A helical minibinder against a DUF302 protein

The starting design is a 63-residue minibinder with three helices, set against a DUF302 domain-containing protein from Planococcaceae.

The target sequence, possibly one domain of that protein: MNTYIKETTKTRNEAIQAIEISLQQAKFGVLWNFDLSAKLEEKGVQPPAPYTVLEVCKPSIAANVLNESLLAGAFLPCKIVVYEEDEVIKIAMPLPTKLMEGFDNERILTEVKEAEQQLIRCIDQAAD

The starting binder: MLSKKEKLKLMKKNAEKFSKEGQEFLDKFEKKLDNGEEFTREERVVFMFMLRILLEYLALFDN

Backbone model:
Amino acid sequence: MNTYIKETTKTRNEAIQAIEISLQQAKFGVLWNFDLSAKLEEKGVQPPAPYTVLEVCKPSIAANVLNESLLAGAFLPCKIVVYEEDEVIKIAMPLPTKLMEGFDNERILTEVKEAEQQLIRCIDQAAD
Amino acid sequence: MLSKKEKLKLMKKNAEKFSKEGQEFLDKFEKKLDNGEEFTREERVVFMFMLRILLEYLALFDN
């Protein structure tokens, strides 16, 4: 699996609050907080579960990655999702190192590996 | 083709759809454009991401 997933006993809203705090402390910006499940319901489409998408960016890292490859922008900014599955709240992130490994570029991998490690710590803190 | 100013106006019109931190970026962009200041490399990236996110949202959900 190319995704980091952590379960939490928090409610979805508590988990979202916690992850936004830990991201801010690590100097990651949350640009967009989108309740996808609520929007789908509003449009008459039944969502499979409560589901929130966060668009997350550390601008310096993103700028460095784009300096190496504009195509890498297709995988940016990073996404963290908070959703309910089997009555358990999960905080999950596609791993940037897995998304970007195909570029075969050491500078890209170095940048995204550092960001990935920081984001994993943010998720662990939020889930605890 | 929209100018940078027109793009920012569109985002400001939809400011409530962004996070609080996103809204802070919009205020920063507005101040820089008003003062004739250039965006930094990092600011250009954030501006591009925020515009793309908003345009995708509007195309999918705003009708």
């Amino acid at each position: 699996m190319n995704t980091y997933i952590k379960e939490t006993t928090k409610t979805r809203n508590e988990a979202i609050q916690a992850i936004e705090i830990s991201l801010q402390q690590a100097k990651f910006g949350v640009l967009w907080n989108f309740d996808l499940s609520a929007k789908l319901e509003e449009k008459g489409v039944q969502p499979p579960a409560p589901y929130t998408v966060l668009e997350v960016c550390k601008p310096s890292i993103a700028a460095n990655v784009l300096n190496e490859s504009l195509l890498a922008g297709a995988f940016l900014p990073c996404k963290i999702v908070v959703y309910e599955e089997d009555e358990v709240i999960k905080i999950a992130m596609p791993l940037p190192t897995k998304l970007m490994e195909g570029f075969d570029n050491e500078r890209i991998l170095t940048e995204v590996k550092e960001a990935e490690q920081q984001l994993i710590r943010c998720i662990d803190q939020a889930a605890d | 083709m929209l100018s940078k100013k027109e793009k920012l106006k569109l985002m400001k019109k939809n400011a409530e759809k962004f996070s609080k931190e996103g809204q802070e970026f919009l205020d920063k962009f507005e101040k820089k454009l008003d003062n004739g200041e250039e965006f930094t490399r990092e600011e250009r990236v954030v501006f591009m991401f925020m515009l793309r996110i908003l345009l995708e949202y509007l195309a999918l959900f705003d009708n």

The binder's third helix lies across the target's strands, reaching from the target's Pro59 and Ala63 at one end to its Phe34 and Lys39 at the other. The loop between the binder's first two helices runs alongside the target's Val30, Leu31 and Trp32. All structures and effects on binding here are computational predictions, with nothing measured. Each variant is built on, and compared with, the best design so far.

The first mutation is S19A. The binder's Ser19 sits in that loop, hydrogen bonding to the backbone of the target's Val30 and Leu31. The predicted effect on binding is a large impairment, and the mutation is dropped. No reliable bound pose emerges. Alanine lacks serine's hydroxyl, which may help position the loop in this version of the binder.

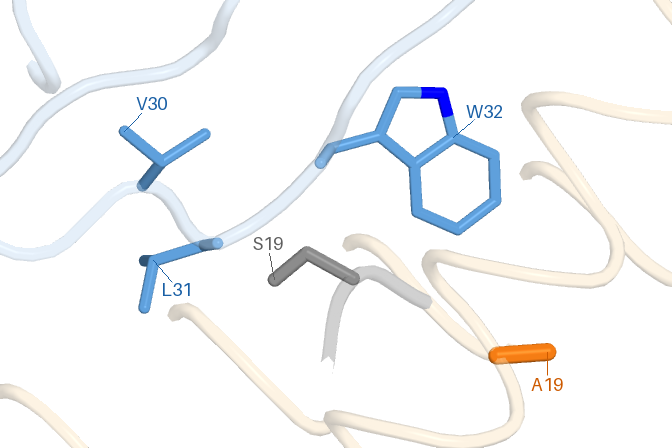
S19A, overlaid on the earlier design's pose near the target's Val30, Leu31 and Trp32, with the old side chain gray, the new one orange and target residues blue. These views use one predicted model apiece and draw its polar contacts as dashes; the description keeps to bonds found in a majority of the models.

Next is D62E, in the binder's tail, where Asp62 has no lasting contact with the target. With D62E, the binder is predicted to hold the target more firmly, so the mutation is kept. Glu62 forms a salt bridge with the target's Lys39, probably because one extra methylene brings its charge within reach.

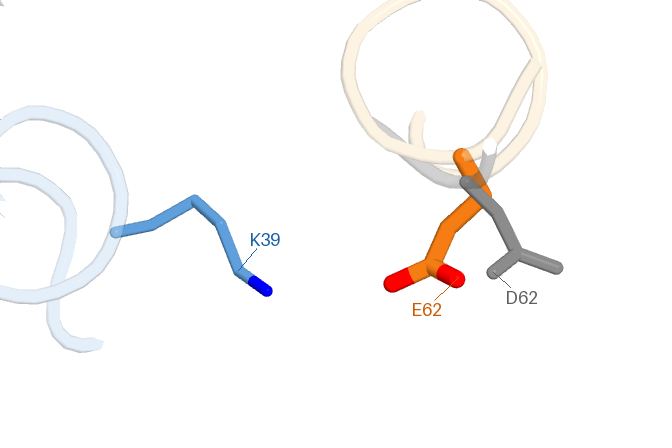
D62E with the target's Lys39.

F49E and I53R come together in the third helix. Phe49 rests against the target's Cys57, Ala62, Leu76 and Pro77, and Ile53 against the target's Trp32 and Glu55. Predicted binding after the pair is sharply reduced, and both are discarded. Of those four partners, Glu49 retains only Cys57 and Pro77. Arg53 pairs with the target's Glu55 but also approaches its positive Lys79, and the binder's Leu54 loses Trp32. Placing charges on this largely nonpolar surface is probably costly, though the two effects cannot be separated here.

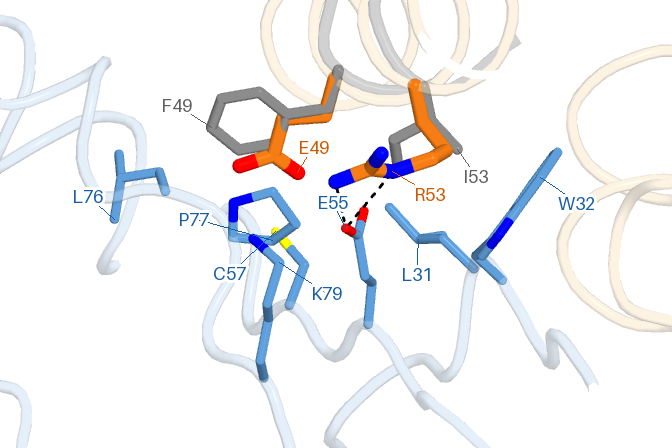
F49E and I53R among the target's Trp32, Glu55, Cys57, Leu76, Pro77 and Lys79.

Another variant combines E16D, at a first-helix position with no steady target contact, and F49L, which replaces the same ring. Once both are made, the modelled interaction is about as strong as before, and neither is adopted. Asp16 stays off the target. Leu49 touches only the target's Leu76 and Pro77, but the binder's Val45 picks up the target's Ala62 and its Ile53 picks up Pro77. Neighbors seem able to cover for a smaller hydrophobic residue.

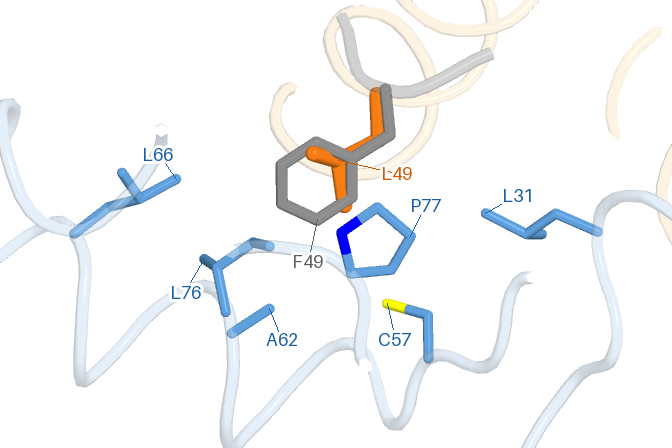
F49L with the target's Cys57, Ala62, Leu76 and Pro77.

Y57H changes a third-helix tyrosine that lies against the target's Trp32, Phe34 and Lys39 and hydrogen bonds to the lysine. The prediction is a probable wash, so tyrosine stays. His57 gives up Lys39 but keeps both aromatic partners, suggesting that ring packing matters more than the hydrogen bond.

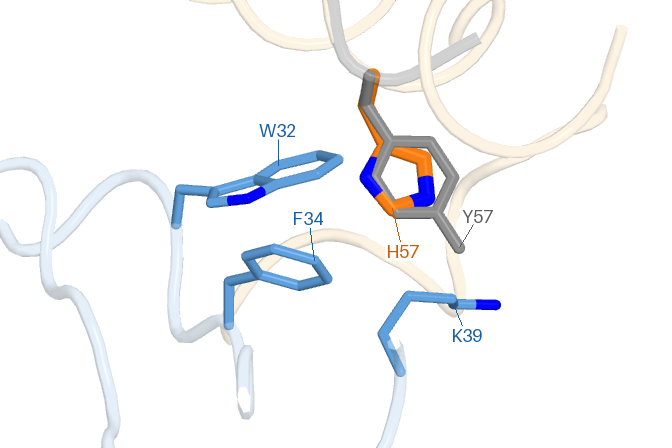
Y57H beside the target's Trp32, Phe34 and Lys39.

E16S returns to the binder's Glu16, which has no regular partner on the target. With serine there, the binder is expected to grip more firmly, and E16S joins D62E in the best design so far. Ser16 has no regular partner either, so the contacts do not explain the gain.

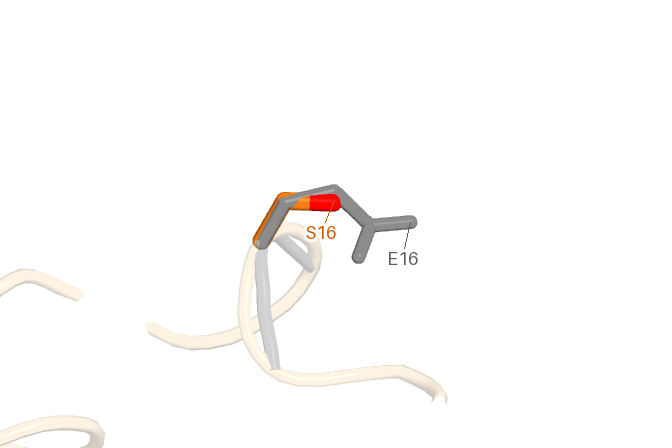
E16S, with no target residue close enough to draw.

V46F enlarges a third-helix valine that touches the target's Pro59. Computed binding after V46F is much reduced, and valine stays. Phe46 reaches the target's Leu31 and Cys57 as well as Pro59, and the binder's Ile53 gains Leu31. However, the binder's Phe25 loses Leu31 and its Phe49 loses the target's Leu66. The new ring likely crowds an already filled space.

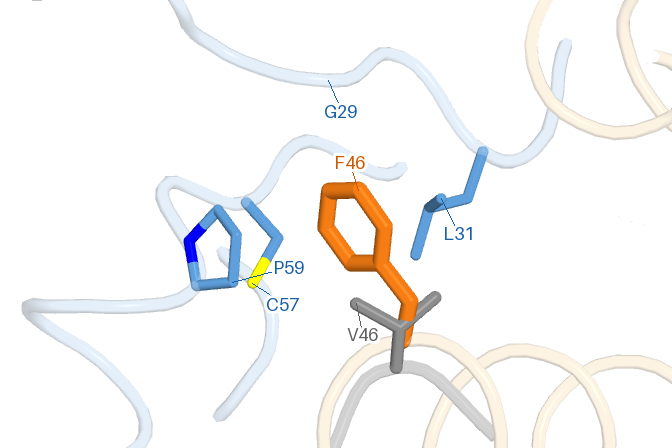
V46F near the target's Leu31, Cys57 and Pro59.

L54V shortens a third-helix leucine that leans on the target's Trp32. Once it is made, the predicted interaction is weakened, so it is set aside. Val54 only grazes the tryptophan. It probably lacks the reach, and valine is also less suited to helices than leucine.

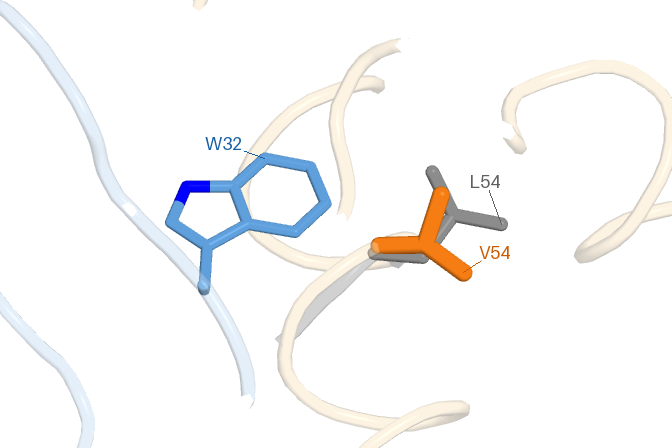
L54V next to the target's Trp32.

F61M alters the end of the third helix, where Phe61 nestles against the target's Phe34, Lys39 and Lys43 and makes a backbone hydrogen bond to Lys43. A large impairment is predicted, and phenylalanine stays. Met61 keeps the hydrogen bond but packs only against Lys39. A flexible chain seems a poor substitute for a flat ring that can cover both Phe34 and the lysines' carbon chains.

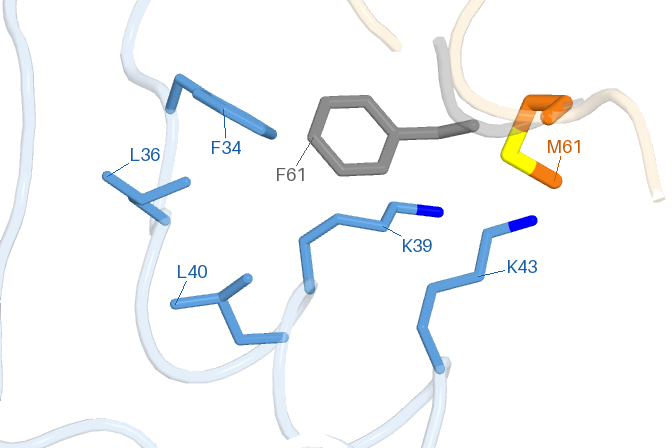
F61M among the target's Phe34, Lys39 and Lys43.

I53R now appears alone, replacing the isoleucine that meets the target's Trp32 and Glu55. With it, the binder is predicted to hold less firmly, and it is not kept. Arg53 retains both contacts and again forms a salt bridge to Glu55 while nearing the target's Lys79. The binder's Phe49 gains the target's Leu31, but its Leu54 again loses Trp32. Repulsion and disturbed packing probably outweigh the new charge pair.

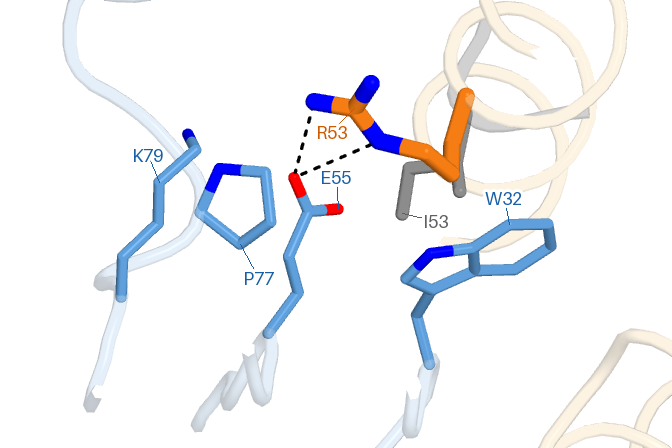
I53R with the target's Trp32, Glu55 and Lys79.

The next variant pairs F18L with R52F. Phe18, in the binder's loop, touches the target's Trp32, while Arg52, in the third helix, hydrogen bonds to the backbone of the target's Gly73 and Leu76. Predicted binding after these mutations is greatly reduced, and both are dropped. No trustworthy pose remains to inspect. Disturbing two separate anchors at once may simply be too much.

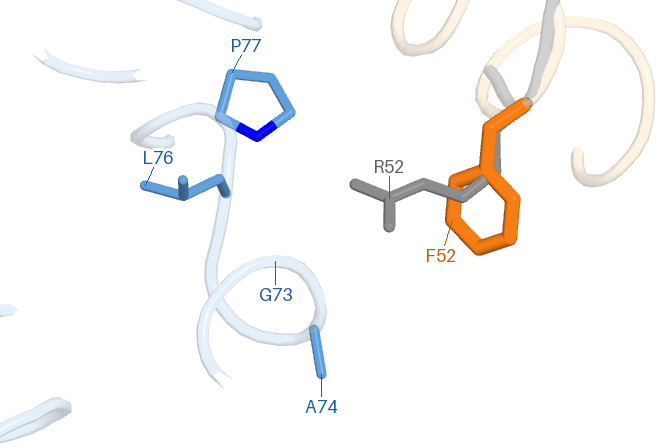
R52F near the target's Gly73, Ala74, Leu76 and Pro77.

S19A returns alongside K20P. Ser19 hydrogen bonds to the backbone of the target's Val30 and Leu31, and Lys20, at the start of the second helix, has no steady target contact. Once the pair is in place, the modelled interaction is strengthened, and both carry forward. Ala19 packs against the target's Val30, Leu31 and Trp32 and keeps the backbone-to-backbone hydrogen bond with Leu31. The binder's Val45 also gains the target's Ala62.

Pro20 stays off the target, but proline often suits the start of a helix and might stiffen the loop enough to make the serine hydroxyl unnecessary. That would fit the earlier S19A result, although K20P is never tested alone and the binder has since acquired D62E and E16S.

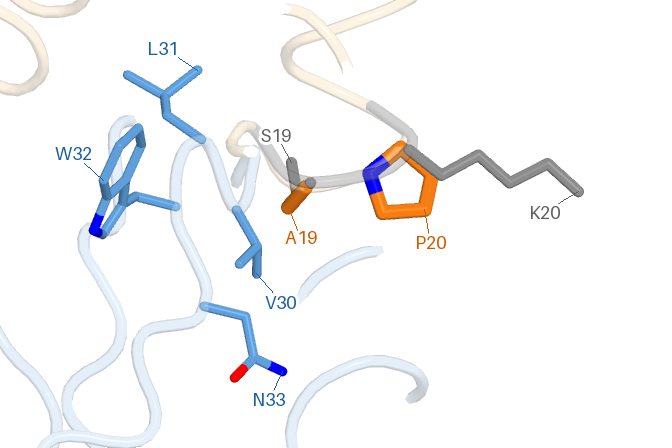
S19A and K20P beside the target's Val30, Leu31, Trp32 and Asn33.

F18Y and E21T flank that pair. The binder's Phe18 touches the target's Trp32, and its Glu21, in the second helix, touches the target's Gly29. The prediction is a severe impairment, and neither is kept. There is no dependable pose, so the cause could be the added hydroxyl, the shorter threonine or both.

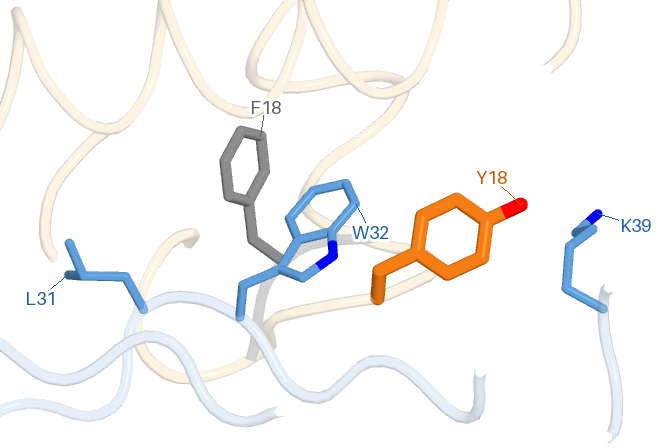
F18Y, overlaid on the earlier design's pose near the target's Leu31, Trp32 and Lys39.

Y57M removes the binder ring that meets the target's Trp32, Phe34 and Lys39. With methionine, the binder is expected to hold far less firmly, and tyrosine stays. Met57 keeps Trp32 and Phe34 but loses Lys39. Elsewhere, the binder's Phe61 gains packing on the target's Lys43, while its Ala19 stops packing on Leu31 and its Val45 on Ala62. Histidine also gave up Lys39 with little predicted cost, so the missing ring is the likelier problem.

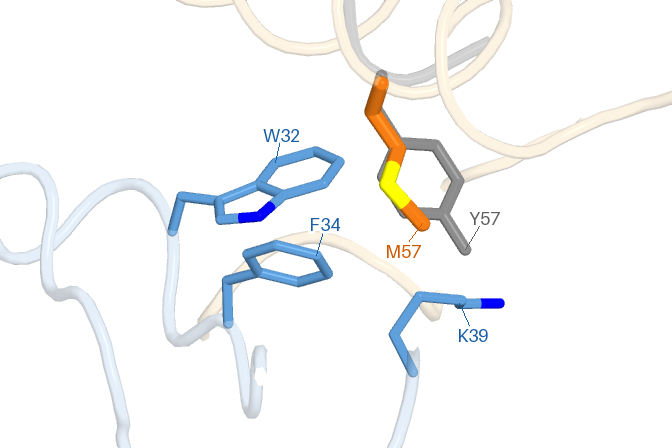
Y57M beside the target's Trp32, Phe34 and Lys39.

R52F by itself replaces the arginine that bonds to the backbone of the target's Gly73 and Leu76. Computed binding after R52F is reduced, and it is discarded. Phe52 finds no stable contact. Exposed backbone oxygens likely call for a hydrogen bond donor, which phenylalanine cannot supply.

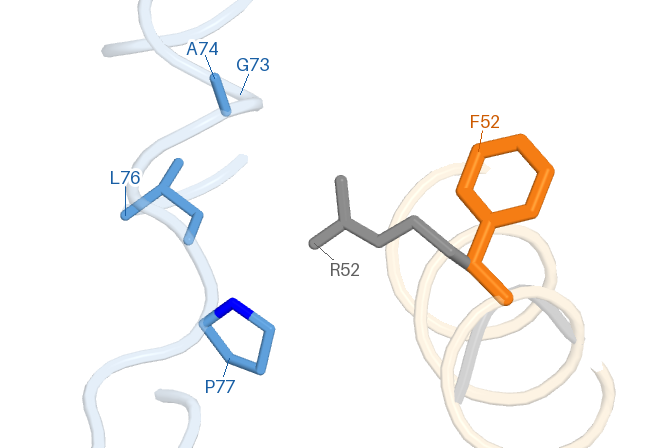
R52F with the target's Gly73, Ala74, Leu76 and Pro77.

E56D and Y57H change third-helix neighbors. Glu56 has no consistent target contact, while Tyr57 meets the target's Trp32, Phe34 and Lys39. Once both are made, the predicted interaction is undermined, and neither is retained. Asp56 stays off the target, His57 loses Lys39, and the end of the helix rearranges. The binder's Leu60 gains the target's Phe34 and takes over the Lys43 hydrogen bond from Phe61, which now touches Trp32 while Leu54 loses it. Aspartate's poor fit in helices may contribute, but the binder has also changed since Y57H was tried alone.

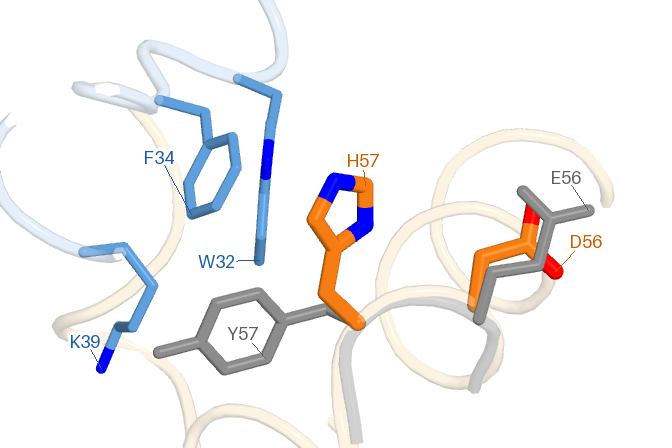
E56D and Y57H near the target's Trp32, Phe34 and Lys39.

G22A adds a methyl group in the second helix, where Gly22 just brushes the target's Val30 and Leu31. An impairment is predicted, so glycine stays. Ala22 packs on the target's Leu31, as the binder's Phe49 and Ile53 now do. Meanwhile Phe25 loses Leu31, Val45 loses the target's Ala62, and Phe49 loses its Leu66. Even a methyl seems enough to shift this close fit.

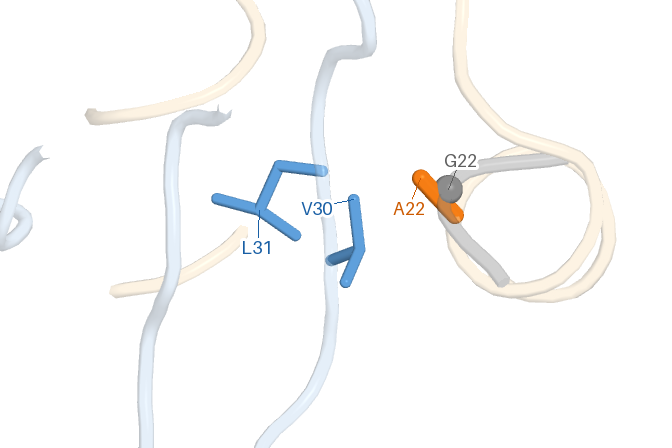
G22A against the target's Val30 and Leu31.

R41I and F61D change opposite ends of the third helix. Arg41 rests on the target's Ala63 and hydrogen bonds to its Asn64, while Phe61 packs on the target's Phe34 and Lys39 and bonds through its backbone to Lys43. With both mutations, the binder is predicted to hold much less firmly, and both are dropped. Ile41 hardly reaches Ala63, and Asp61 has only a salt bridge to Lys39. The binder's Leu60 gains Phe34, but its Val45 loses the target's Ala62. The new charge pair apparently cannot make up for the losses at both ends.

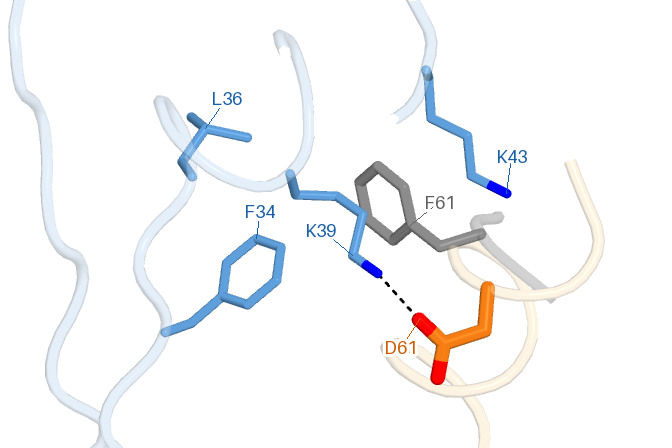
F61D with the target's Phe34, Leu36, Lys39 and Lys43.

The best design overall carries E16S, S19A, K20P and D62E. It has a confidently modelled interface and is predicted to bind far better than the start.

Its sequence: MLSKKEKLKLMKKNASKFAPEGQEFLDKFEKKLDNGEEFTREERVVFMFMLRILLEYLALFEN

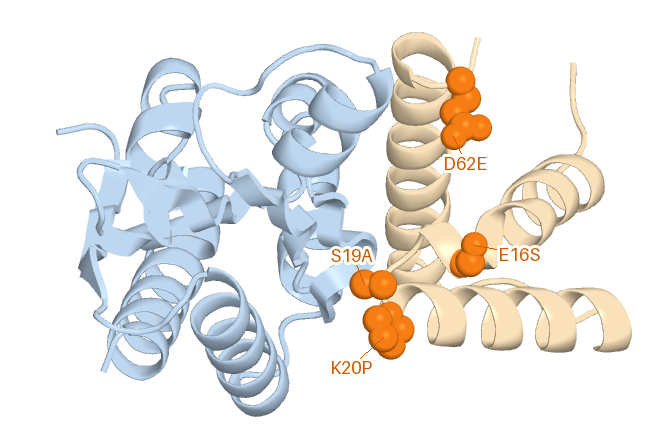
The final complex, with the target pale blue, the binder pale orange and the side chains that differ from the start as orange spheres.

Against this target, the predictions favor a hydrophobic face on the binder's third helix, closely matched in size: compact Val46, a phenylalanine or perhaps leucine at 49, uncharged Ile53, and Leu54 to reach the target's Trp32. They favor aromatic rings at binder positions 57 and 61, against the target's Phe34. Around that core, they favor Arg52 donating to the target's backbone and Glu62 reaching the target's Lys39. Arg41 is worth keeping too, though it was only changed in combination.

Along the target's Val30 to Trp32 strand, the predictions favor Ala19 together with Pro20, and glycine at binder position 22. Both variants that replace the binder's Phe18 fare badly, each with a second mutation, and the predicted benefit of Ser16 remains unexplained. The changes to avoid are extra bulk near the target's Leu31, flexible chains in place of the rings at 57 and 61, and charges in the hydrophobic face, even when they form a salt bridge.